The target is a MarR-type helix-turn-helix protein from Pseudomonadota: METNDPARLDDMLCFAVYSTGLAFNRLYKRLLDQLGLTYPQYIAILALAQKDGQSVSELGDQLFLESNTLTPLIKRLEAAGLVSRRRDSADERVVRVDLTERGRALLADLQCVPEEVAKAAGITLDQLHAMQDGLAALRTNLRAGE

The starting design is a 79-residue, three-helix minibinder: MSVEELKAAIEEKFEKLFRILEESKNISEMFREAKEIAKEIQKMINELPDEAREEYLFEKGNLAFIIEFGEREEERAAQ

A model of the two together, with the target as the first chain:
Amino acid sequence: METNDPARLDDMLCFAVYSTGLAFNRLYKRLLDQLGLTYPQYIAILALAQKDGQSVSELGDQLFLESNTLTPLIKRLEAAGLVSRRRDSADERVVRVDLTERGRALLADLQCVPEEVAKAAGITLDQLHAMQDGLAALRTNLRAGE
Amino acid sequence: MSVEELKAAIEEKFEKLFRILEESKNISEMFREAKEIAKEIQKMINELPDEAREEYLFEKGNLAFIIEFGEREEERAAQ
Repeated sequence: METNDPARLDDMLCFAVYSTGLAFNRLYKRLLDQLGLTYPQYIAILALAQKDGQSVSELGDQLFLESNTLTPLIKRLEAAGLVSRRRDSADERVVRVDLTERGRALLADLQCVPEEVAKAAGITLDQLHAMQDGLAALRTNLRAGE
Repeated sequence: MSVEELKAAIEEKFEKLFRILEESKNISEMFREAKEIAKEIQKMINELPDEAREEYLFEKGNLAFIIEFGEREEERAAQ
């Protein structure tokens, strides 16, 4: 039995996690293309909807992205009129990002995305949320062992 | 090849990758094939201009992991 080795079983779980993540990214891409957004743009907008005025560093921490990767994305969102950048009043080396009025208006168009994701995944919205909660708890436990 | 043609080719390779993941009956062969296709996709993404490449930001990370996992599986099989 190829999966009886403990190390091999661990490899199977890691592979399942990454391949499933890839599948979700592809699903979101298909759904968001109809709205004119990329997946990275979508999650950046959602993060700011939860907490506006975040620094680029804070957004990077939340999104698991380095600041040098995130900055070009933020610049493109600003060029589209969806966010604005400003220097922090206390430390001008810090760049903070705010949703614009247009960016907040876009959130109404995005309200359907979670239901469409659940539908495409063949699960209820409640099951999607439960899965999200379970994955968040798992990630927290895995990072605590660092 | 235009950016749009390259993106379409990338999408076709993703579809092939997922068919391998869904349909393979041999786990070692699945990992080997998935690794090779992921390498092809990664190469194609790297040929995109910076703006278009950013669209695949998260997929690149997942592809890199699939490649690394496939290499580990080949090393185990070589023992």

All structures and binding outcomes here are computed, and none comes from an experiment.

The site follows a target helix that presents hydrophobic Phe15, Tyr18 and Leu22, then basic Arg26 and Lys29. Target Arg8, Asp11 and Met12 lie at one end. Toward the other, target Tyr39, Pro40, Ile43 and Leu65 form a hydrophobic patch around binder Phe58. The binder's third helix spans the site, supported by the first two.

## Trial 1: F18L

F18L, in the first helix, is predicted to be tolerated, with no gain over the starting design. Leucine reaches target Leu22, Ala23 and Arg26 just as phenylalanine does, so the ring seems dispensable. Swaps that are merely tolerated are not carried forward.

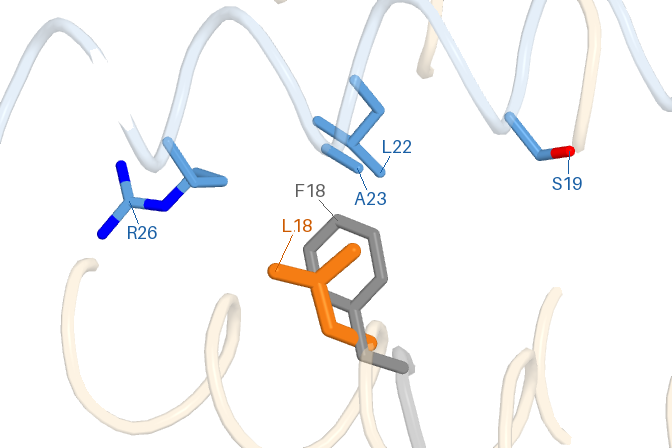
F18L, with the old side chain gray, the new one orange, and target Ser19, Leu22, Ala23 and Arg26 blue. Throughout, dashed lines are the polar contacts of just the one model drawn; the text follows the consensus of the predictions, so the two can differ.

## Trial 2: F69K

In the third helix, F69K makes no appreciable predicted difference. Phenylalanine lies against target Asp11 and Phe15, whereas lysine gives up that packing and forms a salt bridge with Asp11. The charge pair may compensate for the lost hydrophobic surface.

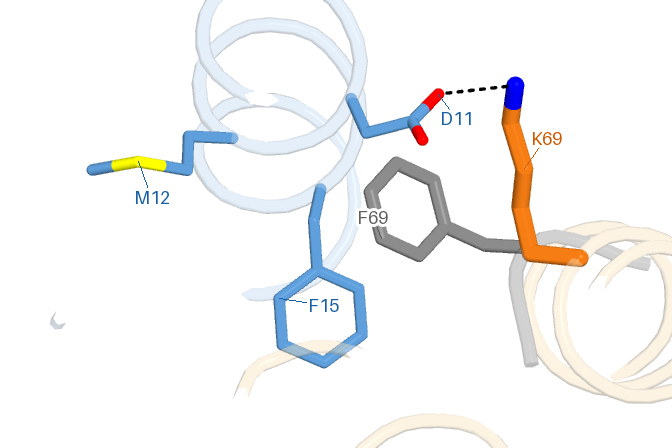
F69K beside target Asp11, Met12 and Phe15.

## Trial 3: E11Y

The first-helix swap E11Y is predicted to be tolerated. Glutamate's salt bridge to target Arg26 gives way to a hydrogen bond and packing from tyrosine. Binder Phe14 loses contact with that arginine while binder Glu15 pairs with it, which may explain the even trade.

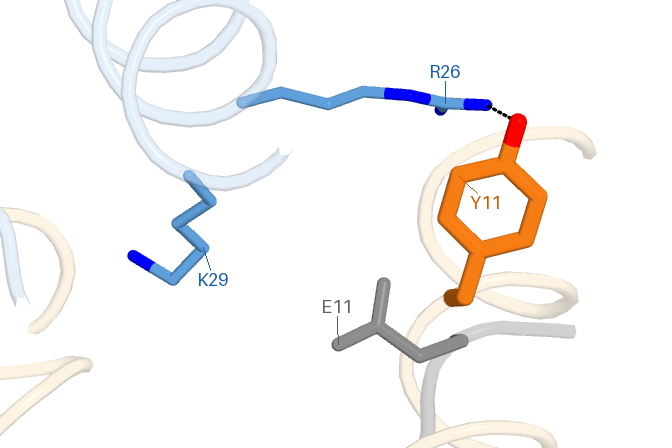
E11Y with target Arg26 and Lys29.

## Trial 4: F65E

F65E, in the third helix, is predicted to be advantageous and gives a new running best. Phenylalanine touches target Cys14 and Tyr18; glutamate keeps only Tyr18, which binder Phe69 now also meets. Removing one ring may let its neighbor settle against the target, since the new carboxylate has no evident partner.

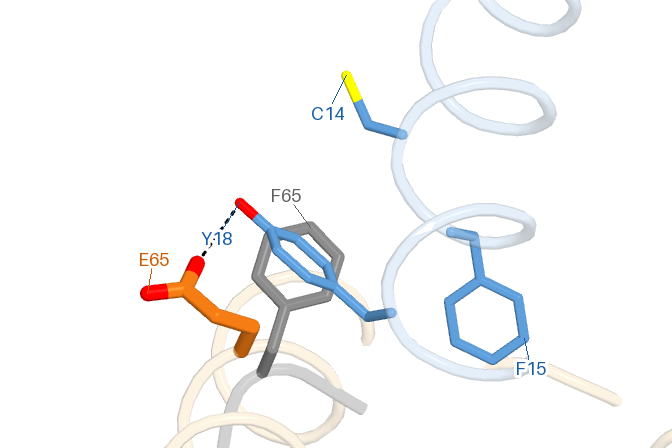
F65E near target Cys14, Phe15 and Tyr18.

## Trial 5: F18Y/L57A/E59R/E65F

Together, F18Y/L57A/E59R/E65F are predicted to be severely damaging. In the running best, binder Phe18 meets target Leu22, Ala23 and Arg26, and binder Leu57 meets target Pro40, Leu65 and Thr69. Binder Glu59 rests on target Leu22 and Asn25, and binder Glu65 on target Tyr18.

The variant cannot be placed reliably, so its contacts are unknown. An arginine near target Arg26 could be repelled, alanine could leave a gap, and E65F undoes the previous gain, but no single swap can be blamed.

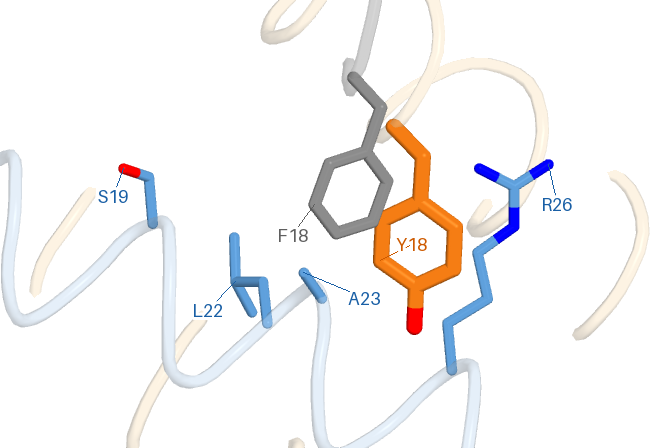
F18Y, from the combined swaps, with target Ser19, Leu22, Ala23 and Arg26.

## Trial 6: I27P

The prediction for I27P is that it is tolerated. Isoleucine rests against target Met12, which proline only grazes, and binder Asn62 gains a hydrogen bond to target Asn25. Position 27 opens the second helix, where proline's lack of an amide hydrogen probably costs little.

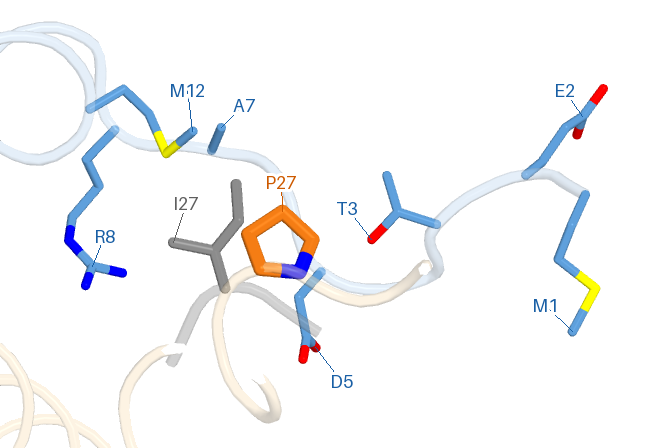
I27P by the target's N-terminal residues, including Met1, Thr3, Arg8 and Met12.

## Trial 7: F31W

F31W, in the second helix, is predicted to be damaging. Tryptophan keeps phenylalanine's contacts with target Asp11 and Phe15, but binder Ile66 and Phe69 both lose touch with that same Phe15. The larger indole seems to crowd out the third helix.

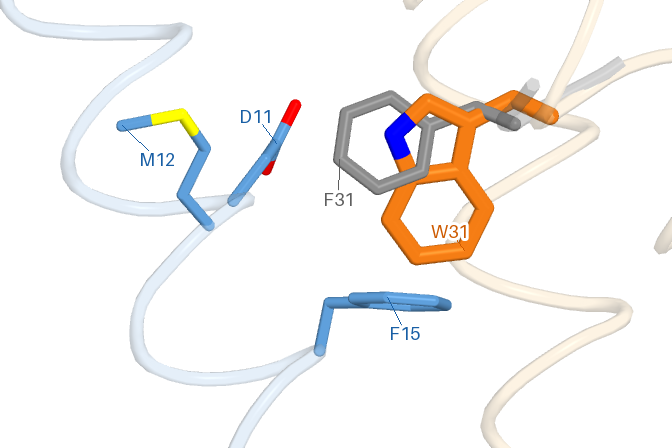
F31W against target Asp11, Met12 and Phe15.

## Trial 8: D50E

Predicted binding is essentially unchanged by D50E, early in the third helix. Aspartate just brushes target Arg76, and glutamate is similarly marginal against target Pro72. At this edge of the interface, an extra methylene apparently has little to reach.

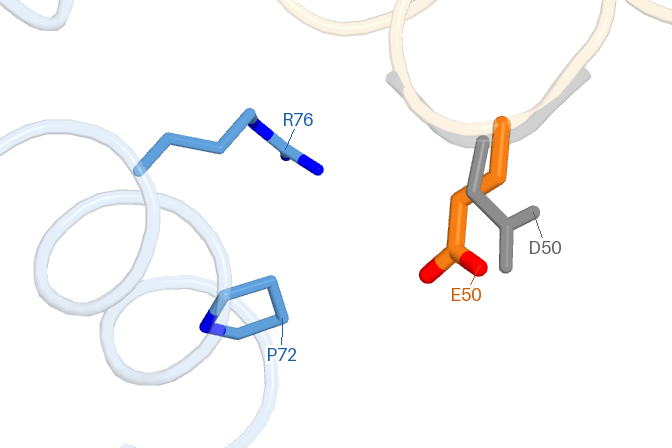
D50E near target Pro72 and Arg76.

## Trial 9: F18L/L21I/L57I/N62P

Together, F18L/L21I/L57I/N62P are predicted to be advantageous, and they join F65E in the running best. On the first helix, binder Leu18 keeps target Ala23 and Arg26 but releases Leu22, while binder Ile21 holds target Phe15 and adds Ser19. On the third, binder Ile57 retains target Pro40, Leu65 and Thr69, and binder Pro62 covers target Tyr18 as well as Leu22.

Binder Glu59 also regains a salt bridge to target Arg26, and binder Glu11 reaches target Lys29. Proline usually strains a helix, but its compact nonpolar ring may suit this surface. F18L alone is neutral in trial 1, and the other swaps are not isolated, so the credit belongs to the set.

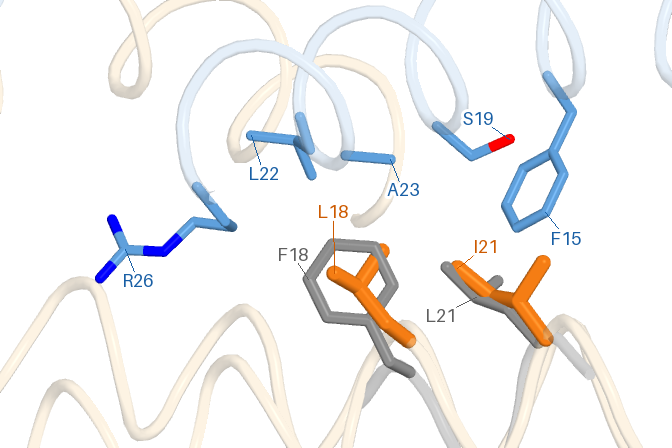
F18L and L21I along target Phe15, Ser19, Leu22, Ala23 and Arg26.

## Trial 10: E54F

The third-helix swap E54F is predicted to be damaging. Glutamate hydrogen-bonds to target Gln41, lies against target Leu73 and Arg76, and pairs with the arginine's charge. Phenylalanine meets only target Pro72, and binder Glu11 loses its salt bridge to target Lys29. A ring appears to be poor compensation for these polar interactions.

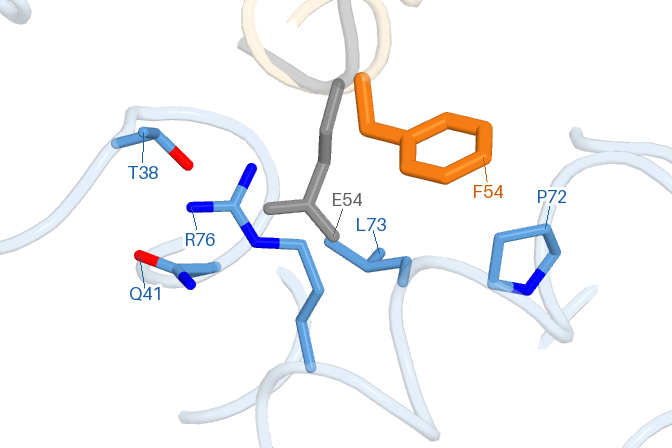
E54F among target Thr38, Gln41, Pro72, Leu73 and Arg76.

## Trial 11: F31V

F31V is predicted to be tolerated. Phenylalanine here touches target Met12 and Phe15, while valine makes no lasting contact. Binder Ala34 and Phe69 also shed some packing, though the backbone of binder Phe58 gains a hydrogen bond to target Asn25. Position 31 seems to accept a loss of bulk more readily than an increase.

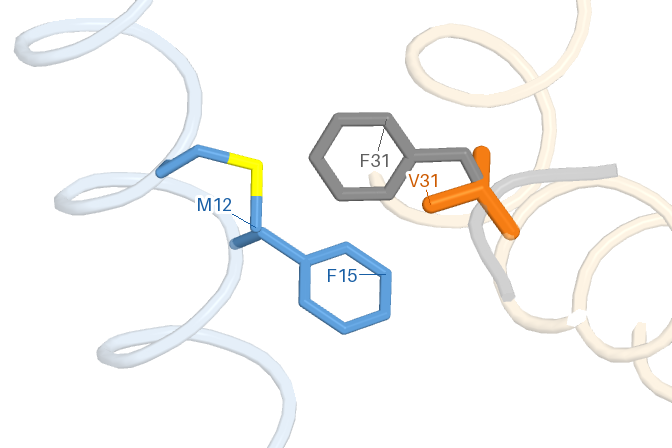
F31V facing target Met12 and Phe15.

## Trial 12: E59D

E59D, midway along the third helix, is predicted to be advantageous and enters the running best. Like glutamate, aspartate contacts target Leu22 and Asn25 and forms a salt bridge with Arg26. It stops packing against that arginine but adds a hydrogen bond to Asn25. Among nearby adjustments, binder Phe14 gains contact with target Leu22. The shorter side chain plausibly holds its carboxylate where it can serve both polar partners.

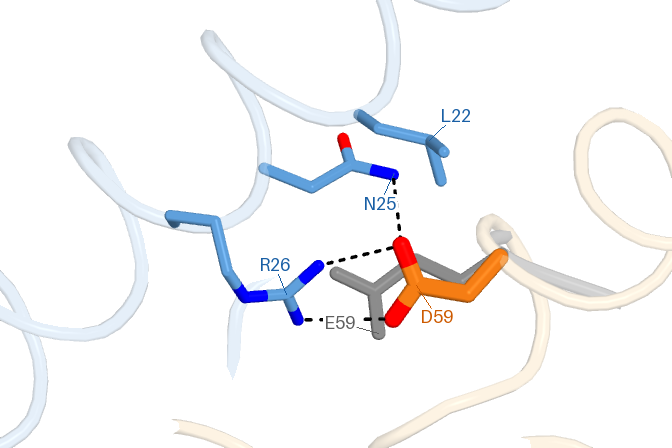
E59D with target Leu22, Asn25 and Arg26.

## Trial 13: D59Q

At the same position, D59Q is predicted to be damaging, so aspartate stays. Glutamine still touches target Leu22 and Asn25, but loses the Asn25 hydrogen bond and the Arg26 salt bridge. The backbone bond from binder Phe58 to target Asn25 goes too. Read alongside E59D, this suggests that both negative charge and short reach matter.

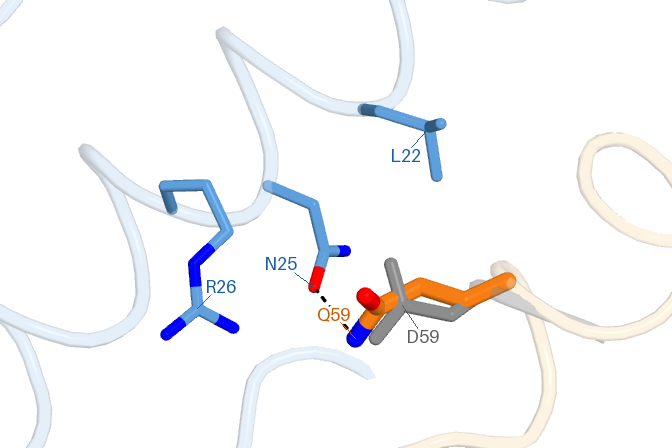
D59Q beside target Leu22, Asn25 and Arg26.

## Trial 14: E11D

E11D leaves predicted binding about where it was. Glutamate lies across target Arg26 and Lys29 and forms a salt bridge with the arginine; aspartate drops that packing and pairs with the lysine instead. Having alternative basic partners may make this position forgiving.

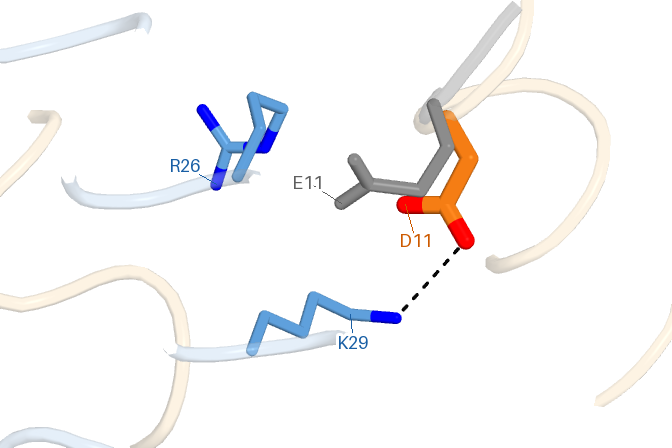
E11D near target Arg26 and Lys29.

## Trial 15: F69Y

F69Y is predicted to be tolerated. Both rings cover target Asp11, Cys14, Phe15 and Tyr18. The added hydroxyl finds no hydrogen bond to the target, which fits the lack of gain.

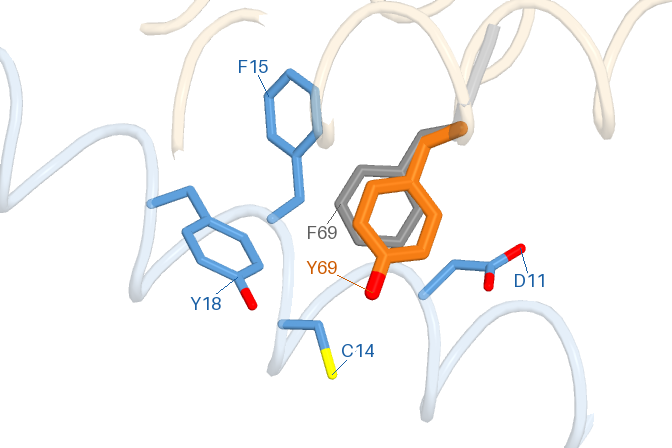
F69Y over target Asp11, Cys14, Phe15 and Tyr18.

## Trial 16: I27L

With I27L, the predicted effect is neutral. Isoleucine now touches target Met1, Thr3 and Met12, whereas leucine keeps only Met12, and binder Ala34 slips off target Phe15. As with proline, reduced contact at this end seems to cost little.

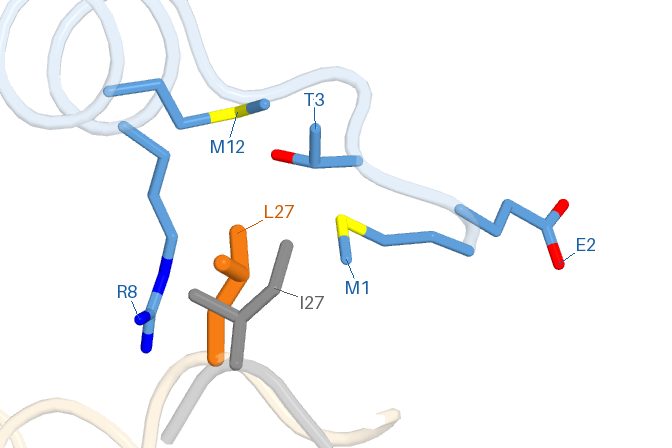
I27L with target Met1, Glu2, Thr3, Arg8 and Met12.

## Trial 17: F14E

In the first helix, F14E is predicted to be damaging. Phenylalanine covers target Leu22 and Arg26. Glutamate leaves Leu22 and forms salt bridges with target Arg26 and Lys29, while binder Glu55 loses its own bridge to that lysine and binder Glu11 loses packing against both. The new acid probably competes for partners already served, at the price of hydrophobic contact.

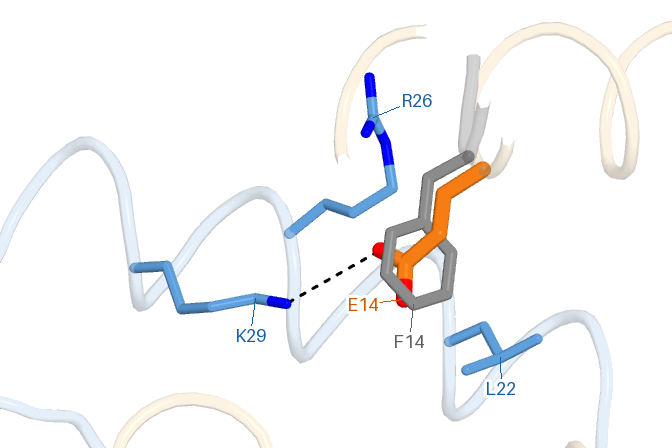
F14E beside target Leu22, Arg26 and Lys29.

## Trial 18: F31M

The swap F31M is predicted to be tolerated. Methionine preserves the ring's contact with target Phe15 but not with Asp11. Its flexible chain presumably avoids the crowding suggested for tryptophan.

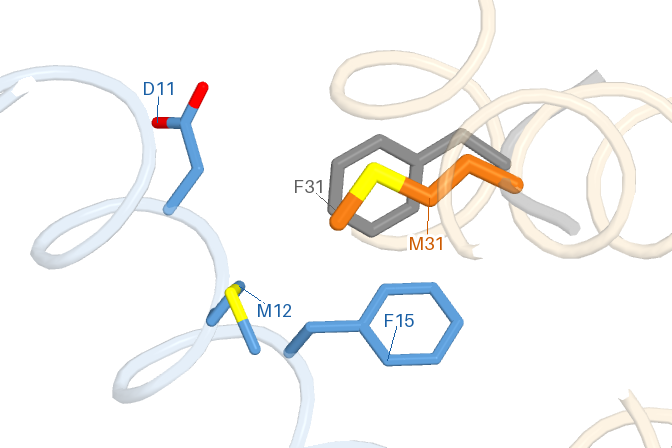
F31M near target Asp11, Met12 and Phe15.

## Trial 19: N26R

N26R, in the loop before the second helix, brings no real predicted change. Neither asparagine nor arginine engages the target consistently, so the added charge probably faces solvent.

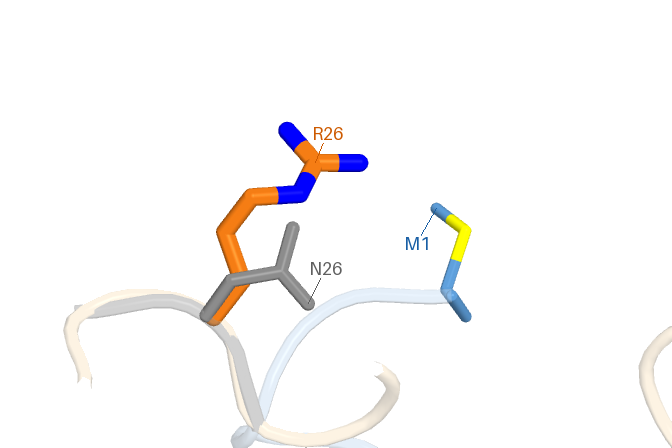
N26R with target Met1.

## The resulting design

The overall best comes from trial 12, carries F18L/L21I/L57I/E59D/N62P/F65E, and is predicted to be far better than the start, with a confidently modelled interface: MSVEELKAAIEEKFEKLLRIIEESKNISEMFREAKEIAKEIQKMINELPDEAREEYIFDKGPLAEIIEFGEREEERAAQ

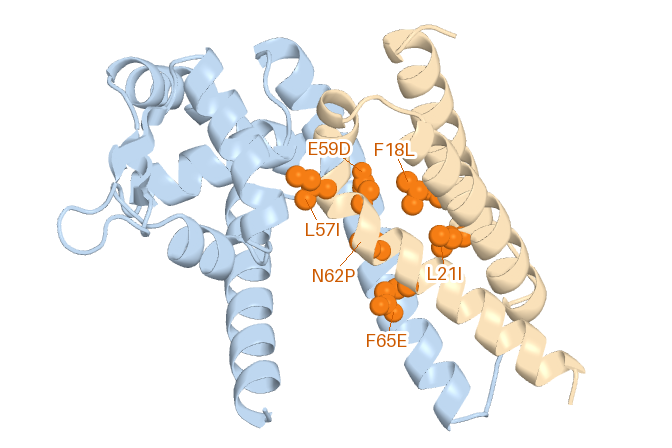
The whole complex, with the target pale blue, the binder pale orange, and side chains that differ from the start as orange spheres.

## What this target wants

The predictions favor a long helix that combines nonpolar packing with well-placed acids. Binder Ile57 and Phe58 cover the patch around target Pro40 and Leu65, although Phe58 is never varied. Binder Phe14 and Pro62 sit on target Leu22, and binder Ile21, Met30, Ile66 and Phe69 gather around target Phe15. The support for binder Ile21, Ile57 and Pro62 comes only as a group, together with Leu18.

Among the acids, aspartate is favored at binder position 59, where it engages target Asn25 and Arg26. Glutamate is favored over phenylalanine at position 54, opposite target Arg76, and at position 65, beside target Tyr18. Binder positions 11, 26, 27, 50 and 69 accept the alternatives tried, and position 31 accepts valine or methionine.

The predictions argue against tryptophan at binder position 31, a neutral amide at 59, and an acid in place of the ring at 14. Extra salt bridges alone do not ensure better predicted binding: near target Arg26 and Lys29, the favored arrangement pairs their charges while keeping target Leu22 under hydrophobic cover.